# Designing a minibinder against a Streptomyces DUF1048 protein

The target is a DUF1048 domain-containing protein from Streptomyces, and the sequence used may represent just one domain of it.

Target sequence: MGIQDIIEGKKQWRAHTARVKALPPDYRIVYKEMQKYLFKVGPIDLPDGPLLPGIVDFFETGAAAGKGVLELIGNDVAAFCDDLIKDAPTHADVYQASLNGGPGTAVK

Starting minibinder, 92 residues: DDDDDAKDFIWLLLLKLINNSRAVLIEVLAKYGAKAARAARPEVVSSFKRDARRVARSVVGDNEELAKLAEELIDIATDFFKSRVSKLLKNQ

Structure prediction before any mutation:
Amino acid sequence: MGIQDIIEGKKQWRAHTARVKALPPDYRIVYKEMQKYLFKVGPIDLPDGPLLPGIVDFFETGAAAGKGVLELIGNDVAAFCDDLIKDAPTHADVYQASLNGGPGTAVK
Amino acid sequence: DDDDDAKDFIWLLLLKLINNSRAVLIEVLAKYGAKAARAARPEVVSSFKRDARRVARSVVGDNEELAKLAEELIDIATDFFKSRVSKLLKNQ
């Protein structure tokens, strides 16, 4: 991880954070709870993957439709997050695929 | 606030480094088995800490308060990484 990668990542993170801050207050609170949870349990591609931006996309759409955040996700934030990530690859999944298939079956 | 955003960014970078370090151990485990992976663990942890401090320094610059927070985050991330590696190796 070089200096150029850190500079670009910081720019992207600031843009992402600005989108979160523009959400209605109830959406911002829930997003922060989701981010905290996902930082603990999230998939291997959380830092570079589409999950966090995708949540913001979903929340922006719901807010534009005039919906409350709990109407979108229900009242169990962890359960909603678990559903989002249940199909995402983990390091354990990558290891298991390596054992079962040998060369040429590694996860993309 | 701006310090919370920087703290979250540092944590995101630490998660990225954790993922890279776990990938190294997973490769050792797959190619050479659990005994070899356990033997490699101290060096992989040491390399993670070294990389984490380098990355954090690039983000925090001269901000003393943020540098203190970054060191706390690195300690937490190190313990988190050790715990996840221990679980990975026990399941072998």

The site on the target includes the helical residues Trp13, Phe39, His91 and Tyr95, along with loops bearing Met1 and the stretch from Gly42 to Asp48. The starting binder meets it mostly through helix 1. All structures and binding effects described here are computed, and none has been measured.

Each variant carries substitutions in the binder and is compared with the reference, the best design up to that point.

## L13F and R22Q

This variant is predicted to bind worse than the starting design. In the reference, binder Leu13 rests against target Met1, and binder Arg22 against target His91. The variant yields no reliable bound structure, so neither substitution can be singled out.

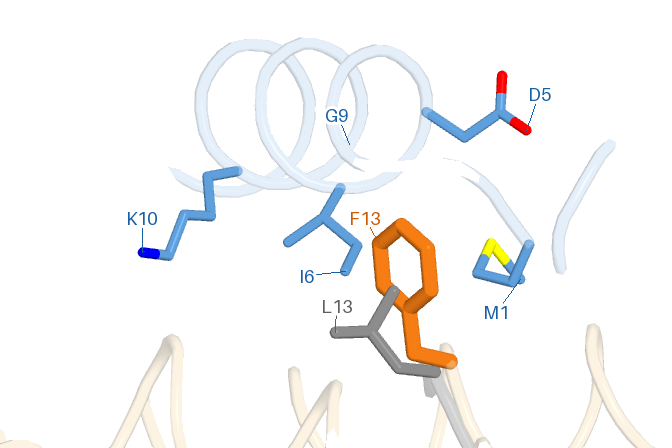
L13F near target Met1 and Ile6, with the old side chain in gray, the new one in orange and target residues in blue. The close-ups each come from a single predicted structure, whose polar contacts are dashed; the text follows the consensus of the predictions, so the two can differ.

## F80M

F80M is predicted to strengthen binding and is carried forward. Binder Phe80, in helix 3, only grazes target Lys40, and methionine makes no persistent target contact. The contacts do not explain the gain, though a flexible chain may fit here more easily than a rigid ring.

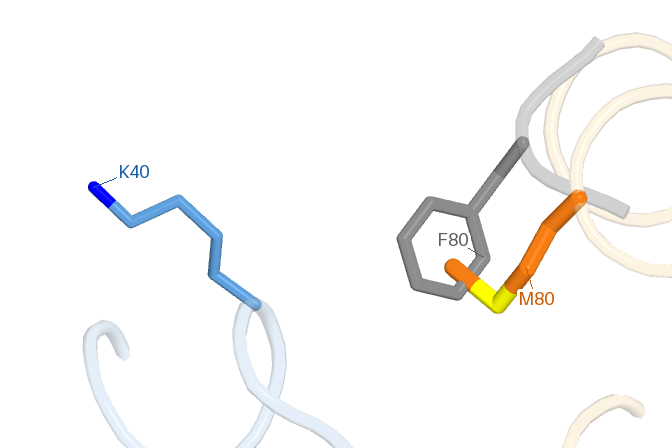
F80M beside target Lys40.

## D5H and D8E

Predicted affinity is lower with this pair. Binder His5 still touches target Thr17 but lacks the aspartate's salt bridge to Lys21 and backbone hydrogen bond with Trp13. Binder Glu8 keeps its predecessor's contacts and adds a hydrogen bond to target Trp13. The losses at position 5 plausibly outweigh that addition.

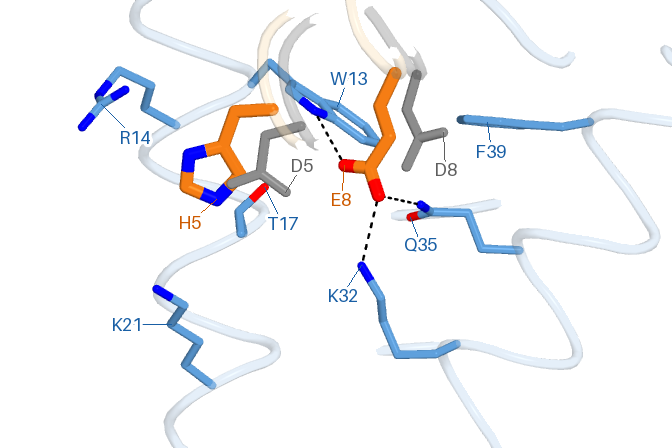
D5H and D8E among target Trp13, Thr17, Lys21, Lys32, Gln35 and Phe39.

## L12I

L12I is predicted to be harmful. Like leucine, binder Ile12 packs against target Trp13 and Phe39, and both it and binder Leu15 gain contact with target Pro47. More contact thus need not mean a better design. Isoleucine branches close to the backbone, which may suit this helical position less well.

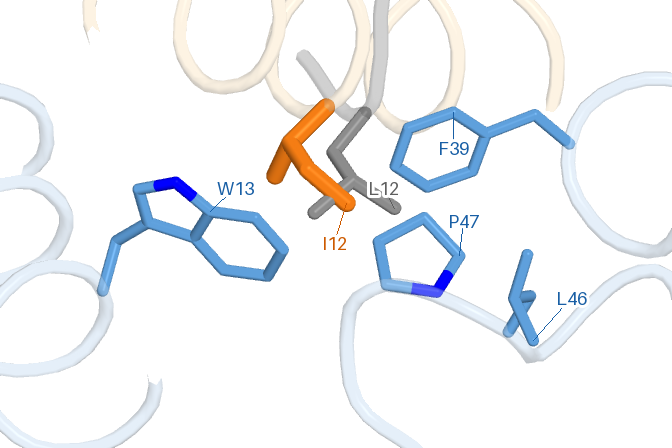
L12I with target Trp13, Phe39 and Pro47.

## W11Q and S86D

Together these are predicted to be helpful, and both enter the reference. Binder Gln11 still lies against target Phe39, although the tryptophan's hydrogen bond to that residue's backbone is gone. Binder position 86 has no lasting target contact before or after.

Nearby, binder Leu12 gains target Pro47 and binder Leu15 gains Phe39, while binder Asp5 loses Thr17. A smaller residue at 11 may let the leucines settle closer, but the credit belongs to the pair.

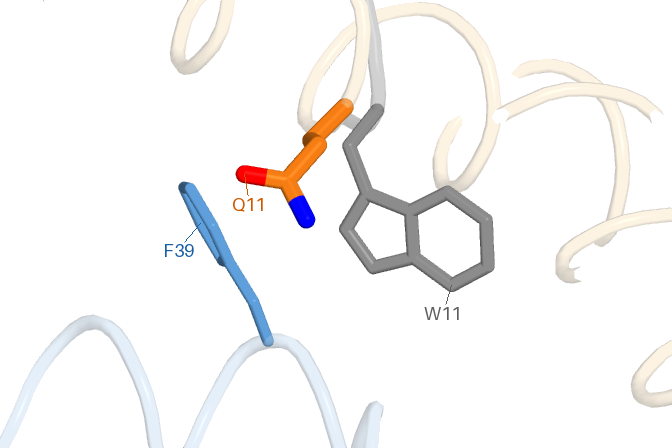
W11Q against target Phe39.

## L12F and M80Y

The variant is predicted to bind far worse, and no credible complex emerges. Binder Leu12 normally sits among target Trp13, Phe39 and Pro47, while binder Met80 only brushes Phe39 and Lys40. Either new aromatic ring could cause crowding.

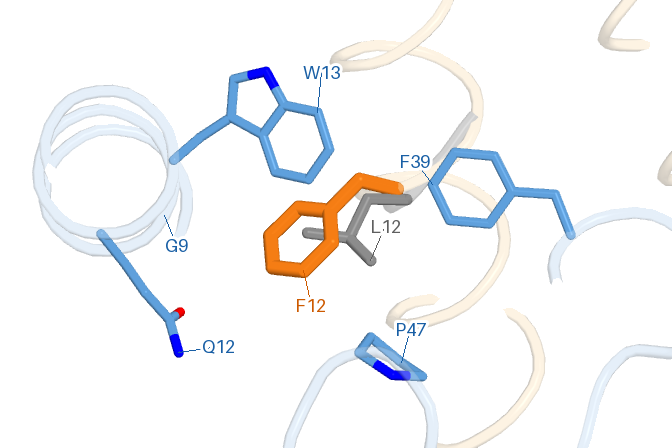
L12F near target Trp13, Phe39 and Pro47.

## F9L and L13I

These substitutions are predicted to weaken binding greatly. In the reference, binder Phe9 spreads across target Ile6, Gly9, Lys10 and Trp13, and binder Leu13 touches Met1. The variant's placement is uncertain. Both replacements are hydrophobic, which suggests that shape matters here too.

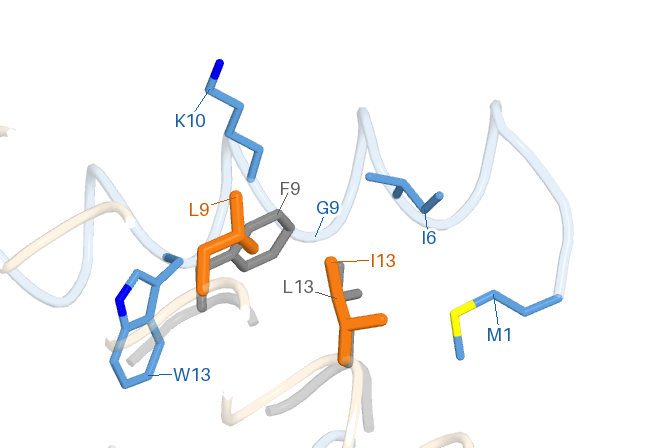
F9L and L13I with target Met1, Ile6, Gly9, Lys10 and Trp13.

## F9D and R22Y

Predicted affinity is much lower, with no dependable binding geometry. Aspartate puts a charge where binder Phe9 covers a largely nonpolar patch, and tyrosine replaces binder Arg22, which hydrogen-bonds to target His91. Burying a charge would be costly, though the two effects cannot be separated.

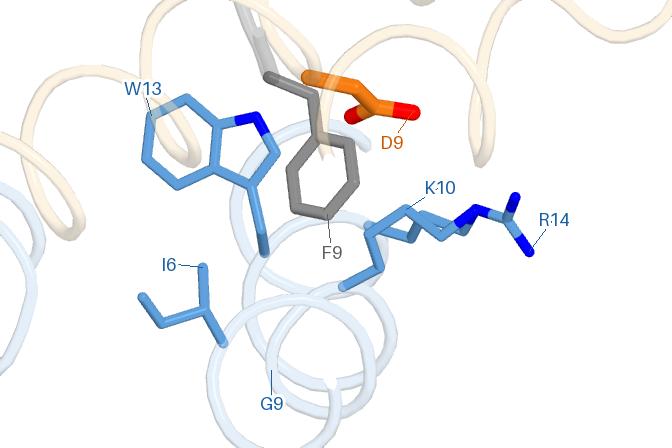
F9D facing target Ile6, Gly9, Lys10 and Trp13.

## K16E and Q92F

This pair is predicted to be very harmful. Binder Glu16 still packs against target Met1 and Pro47, but the lysine's salt bridge to target Asp48 gives way to two neighbouring negative charges. Binder Phe92 packs against target Tyr95 and Leu99, where glutamine only skimmed Tyr95. The hydrogen bond to target His91 also shifts from binder Arg22 to Asn19. Charge repulsion is the likeliest cause of the decline.

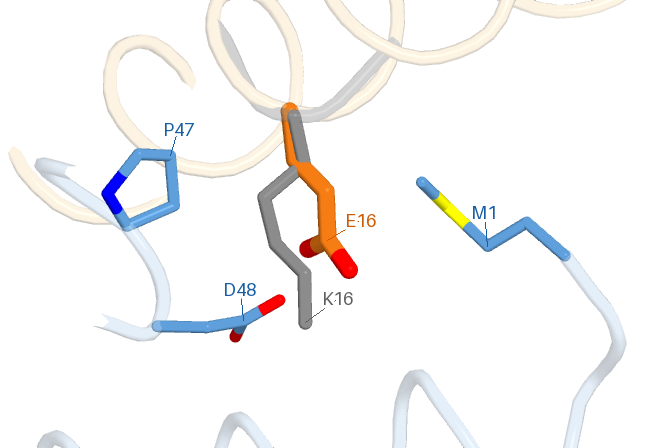
K16E near target Met1, Pro47 and Asp48.

## F9V

On its own, F9V is predicted to weaken binding severely, leaving no trustworthy bound structure. Valine is probably too short to span the target surface from Ile6 to Trp13. Target Gly9 has no side chain, so it likely leaves room that a broad, flat ring fills well.

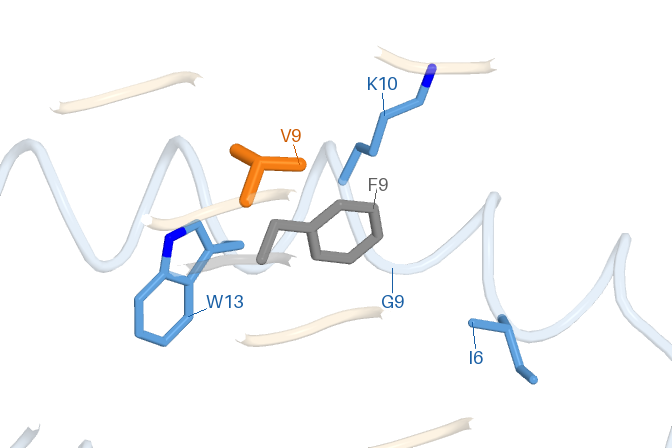
F9V opposite target Ile6, Gly9, Lys10 and Trp13.

## R22V and R84K

The variant is predicted to bind far better and becomes the reference. Binder Val22 and Lys84 both pack against target His91, without the hydrogen bonds the arginines made to it. Lys84 keeps the hydrogen bonds to the backbone of target Val41 and Gly42, and binder Ile26 gains contact with target Val94.

Two bulky, positively charged arginines may have crowded this histidine, with smaller residues allowing a closer fit. Neither substitution is tested alone.

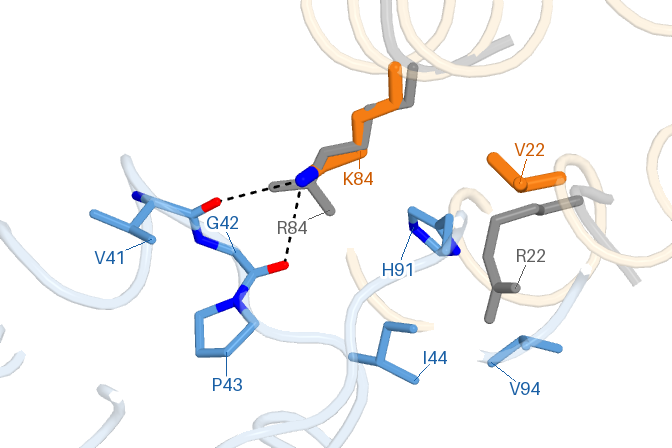
R22V and R84K around target Val41, Gly42, His91 and Val94.

## L13F and M80Y

Predicted affinity falls steeply. Binder Phe13 touches target Met1 and Ile6, as leucine does, but binder Tyr80 loses the contact that methionine now makes with target Gly42. Binder Leu12 and Leu15 gain target Leu46 and Gly42, respectively. Meanwhile binder Phe9 loses target Ile6, Val55 loses Met1, and Asp4 loses its salt bridge to Lys32. The added bulk may shift the binder across the site.

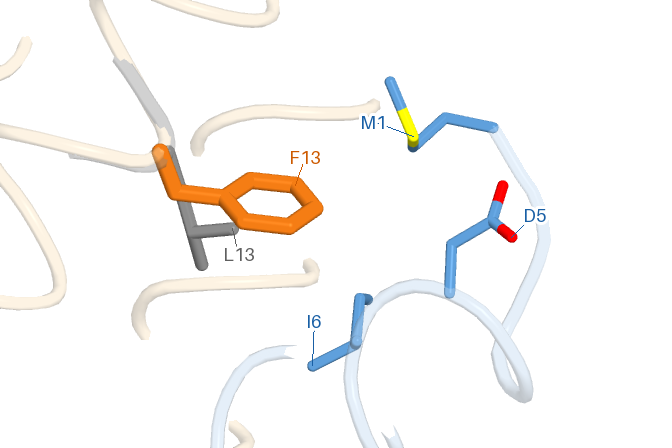
L13F beside target Met1 and Ile6.

## F9M and L13V

This combination is predicted to bind worse. Binder Met9 and Val13 keep the other contacts of their predecessors, but both lose target Ile6. The backbone hydrogen bond between binder Asp5 and target Trp13 also disappears, as does binder Met80's contact with Gly42. The slimmer side chains seem to cover the patch incompletely.

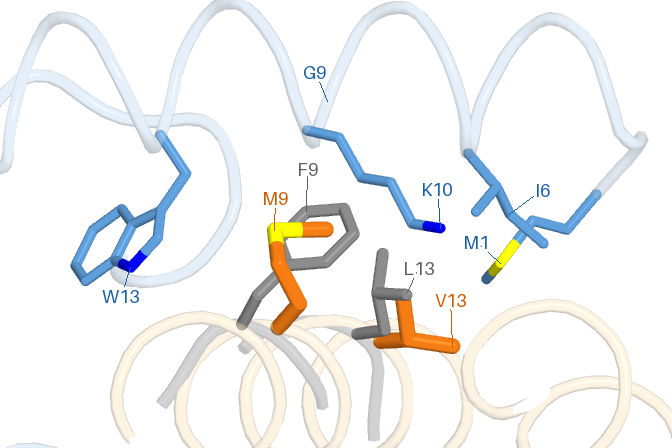
F9M and L13V with target Met1, Ile6, Gly9, Lys10 and Trp13.

## M80E

M80E is predicted to weaken binding. Binder Glu80 leaves target Gly42 and only just reaches Lys40, while binder Lys84 loses its hydrogen bonds to the backbone of target Val41 and Gly42. The new negative charge may draw that lysine away. Taken with F80M, this suggests a preference for a flexible, uncharged side chain.

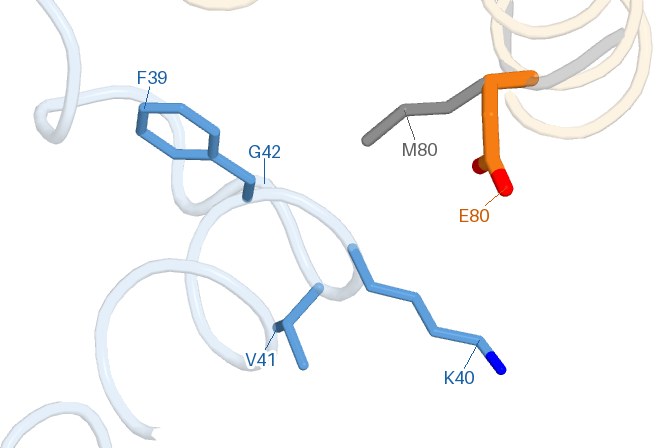
M80E near target Lys40, Val41 and Gly42.

## L12V and N19F

These are predicted to be highly harmful, and the complex cannot be modelled with confidence. Valine shortens binder Leu12, which contacts target Trp13, Phe39 and Pro47. Phenylalanine cannot reproduce the side-chain hydrogen bonding of binder Asn19, which bonds to the backbone of target Ile44. Either change could be responsible.

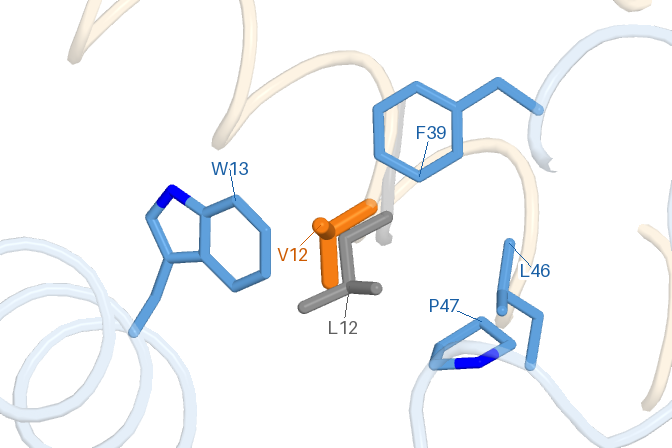
L12V among target Trp13, Phe39 and Pro47.

## L15M and E27L

Predicted affinity is lower for this variant. Binder Met15 extends beyond target Phe39 to Leu46 and Pro47, while binder position 27 makes no regular target contact in either form. Binder Leu17 loses target Met1, and binder Lys84 loses its hydrogen bond to Val41. The longer chain may gain local packing at the expense of fit elsewhere.

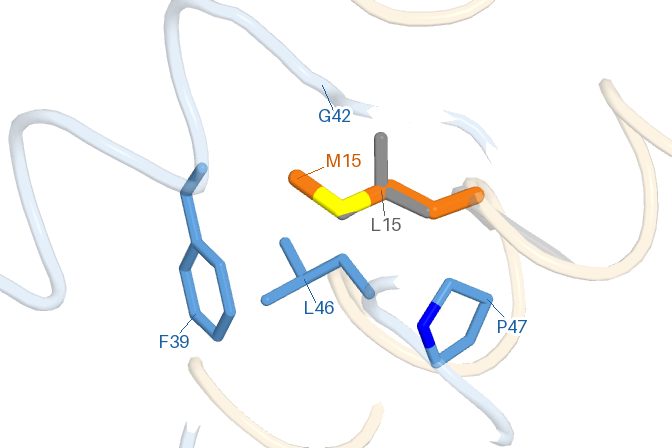
L15M with target Phe39, Leu46 and Pro47.

## Q11H and L17K

The pair is predicted to be harmless but offers no gain, so the reference stays. Binder His11 lies against target Phe39 as glutamine does, and binder Lys17 gives up leucine's contact with Met1. Binder Arg54 and Lys84 lose hydrogen bonds to target Met1 and Gly42, respectively, and binder Val55 loses Ile6. These losses appear tolerable.

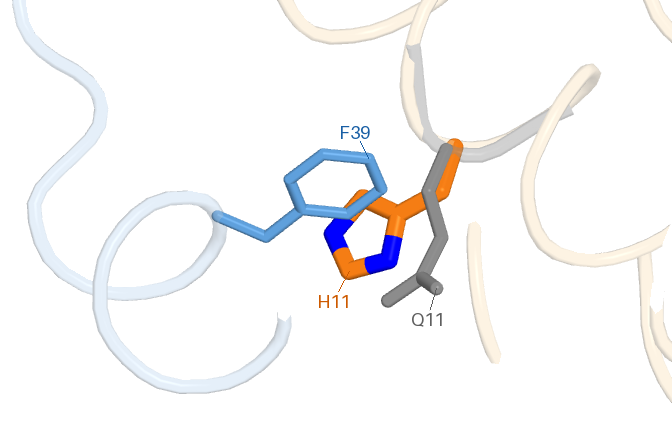
Q11H next to target Phe39.

## L29S

L29S leaves predicted affinity essentially unchanged and is not carried forward. Binder Ser29 still touches target Tyr95 and adds a hydrogen bond to it. Binder Ala30 and Leu88 gain target Ser98 and Ala92, respectively, while binder Met80 loses Gly42. The polar contact may roughly make up for the smaller hydrophobic surface.

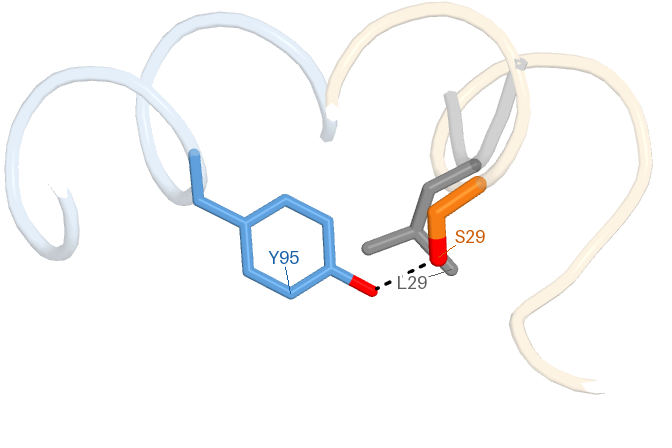
L29S beside target Tyr95.

## A30K and S58H

This variant is predicted to bind about as well as the reference, which is retained. Binder Lys30 reaches past target Tyr95 to Ser98, and binder His58 packs against target Ile6, which serine scarcely touched. Binder Leu88 gains target Ala92, but binder Ile26 loses Val94. These positions seem to accept larger residues without benefiting.

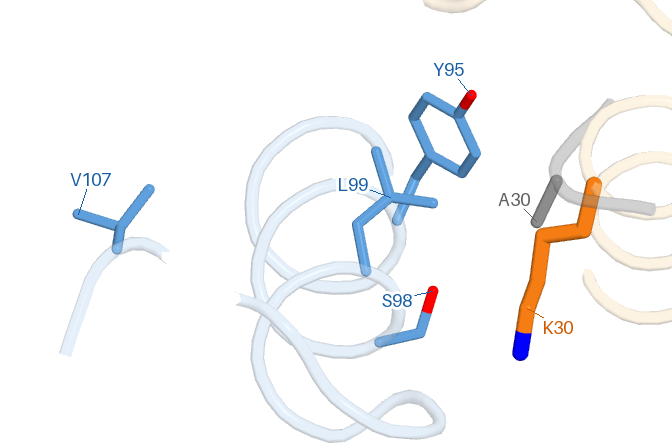
A30K near target Tyr95 and Ser98.

## The final design

The best design combines W11Q, R22V, F80M, R84K and S86D. It is predicted to bind far better than the start, and its interface is modelled with confidence.

Final sequence: DDDDDAKDFIQLLLLKLINNSVAVLIEVLAKYGAKAARAARPEVVSSFKRDARRVARSVVGDNEELAKLAEELIDIATDMFKSKVDKLLKNQ

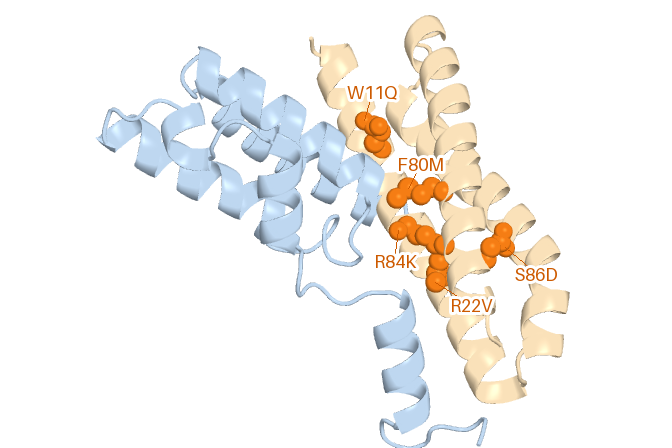
The final complex, with the target in pale blue, the binder in pale orange and side chains that differ from the start as orange spheres.

## What this target wants from a binder

The predictions favor a closely fitted hydrophobic face on helix 1. Binder Phe9 supplies a broad ring over target Ile6 to Trp13, and binder Leu12 fits among target Trp13, Phe39 and Pro47. Single substitutions support both choices. Leucine is also favored at binder positions 13 and 15, though only on the evidence of paired changes.

Around this face, the models favor complementary polar groups: binder Asp5 with target Lys21, Asp8 with Lys32 and Gln35, Lys16 with Asp48, and Asn19 with the Ile44 backbone. Near target His91 and Gly42, they prefer binder Val22 and Lys84 together over the two arginines, with flexible, uncharged methionine at 80. Binder positions 11, 17, 29, 30 and 58 appear more forgiving.

The predictions argue against shrinking binder Phe9, reshaping Leu12, placing a negative charge opposite target Asp48, or putting an aromatic or acidic residue at binder position 80. Extra contacts alone are no sure guide, since several variants add them with no rise in predicted affinity.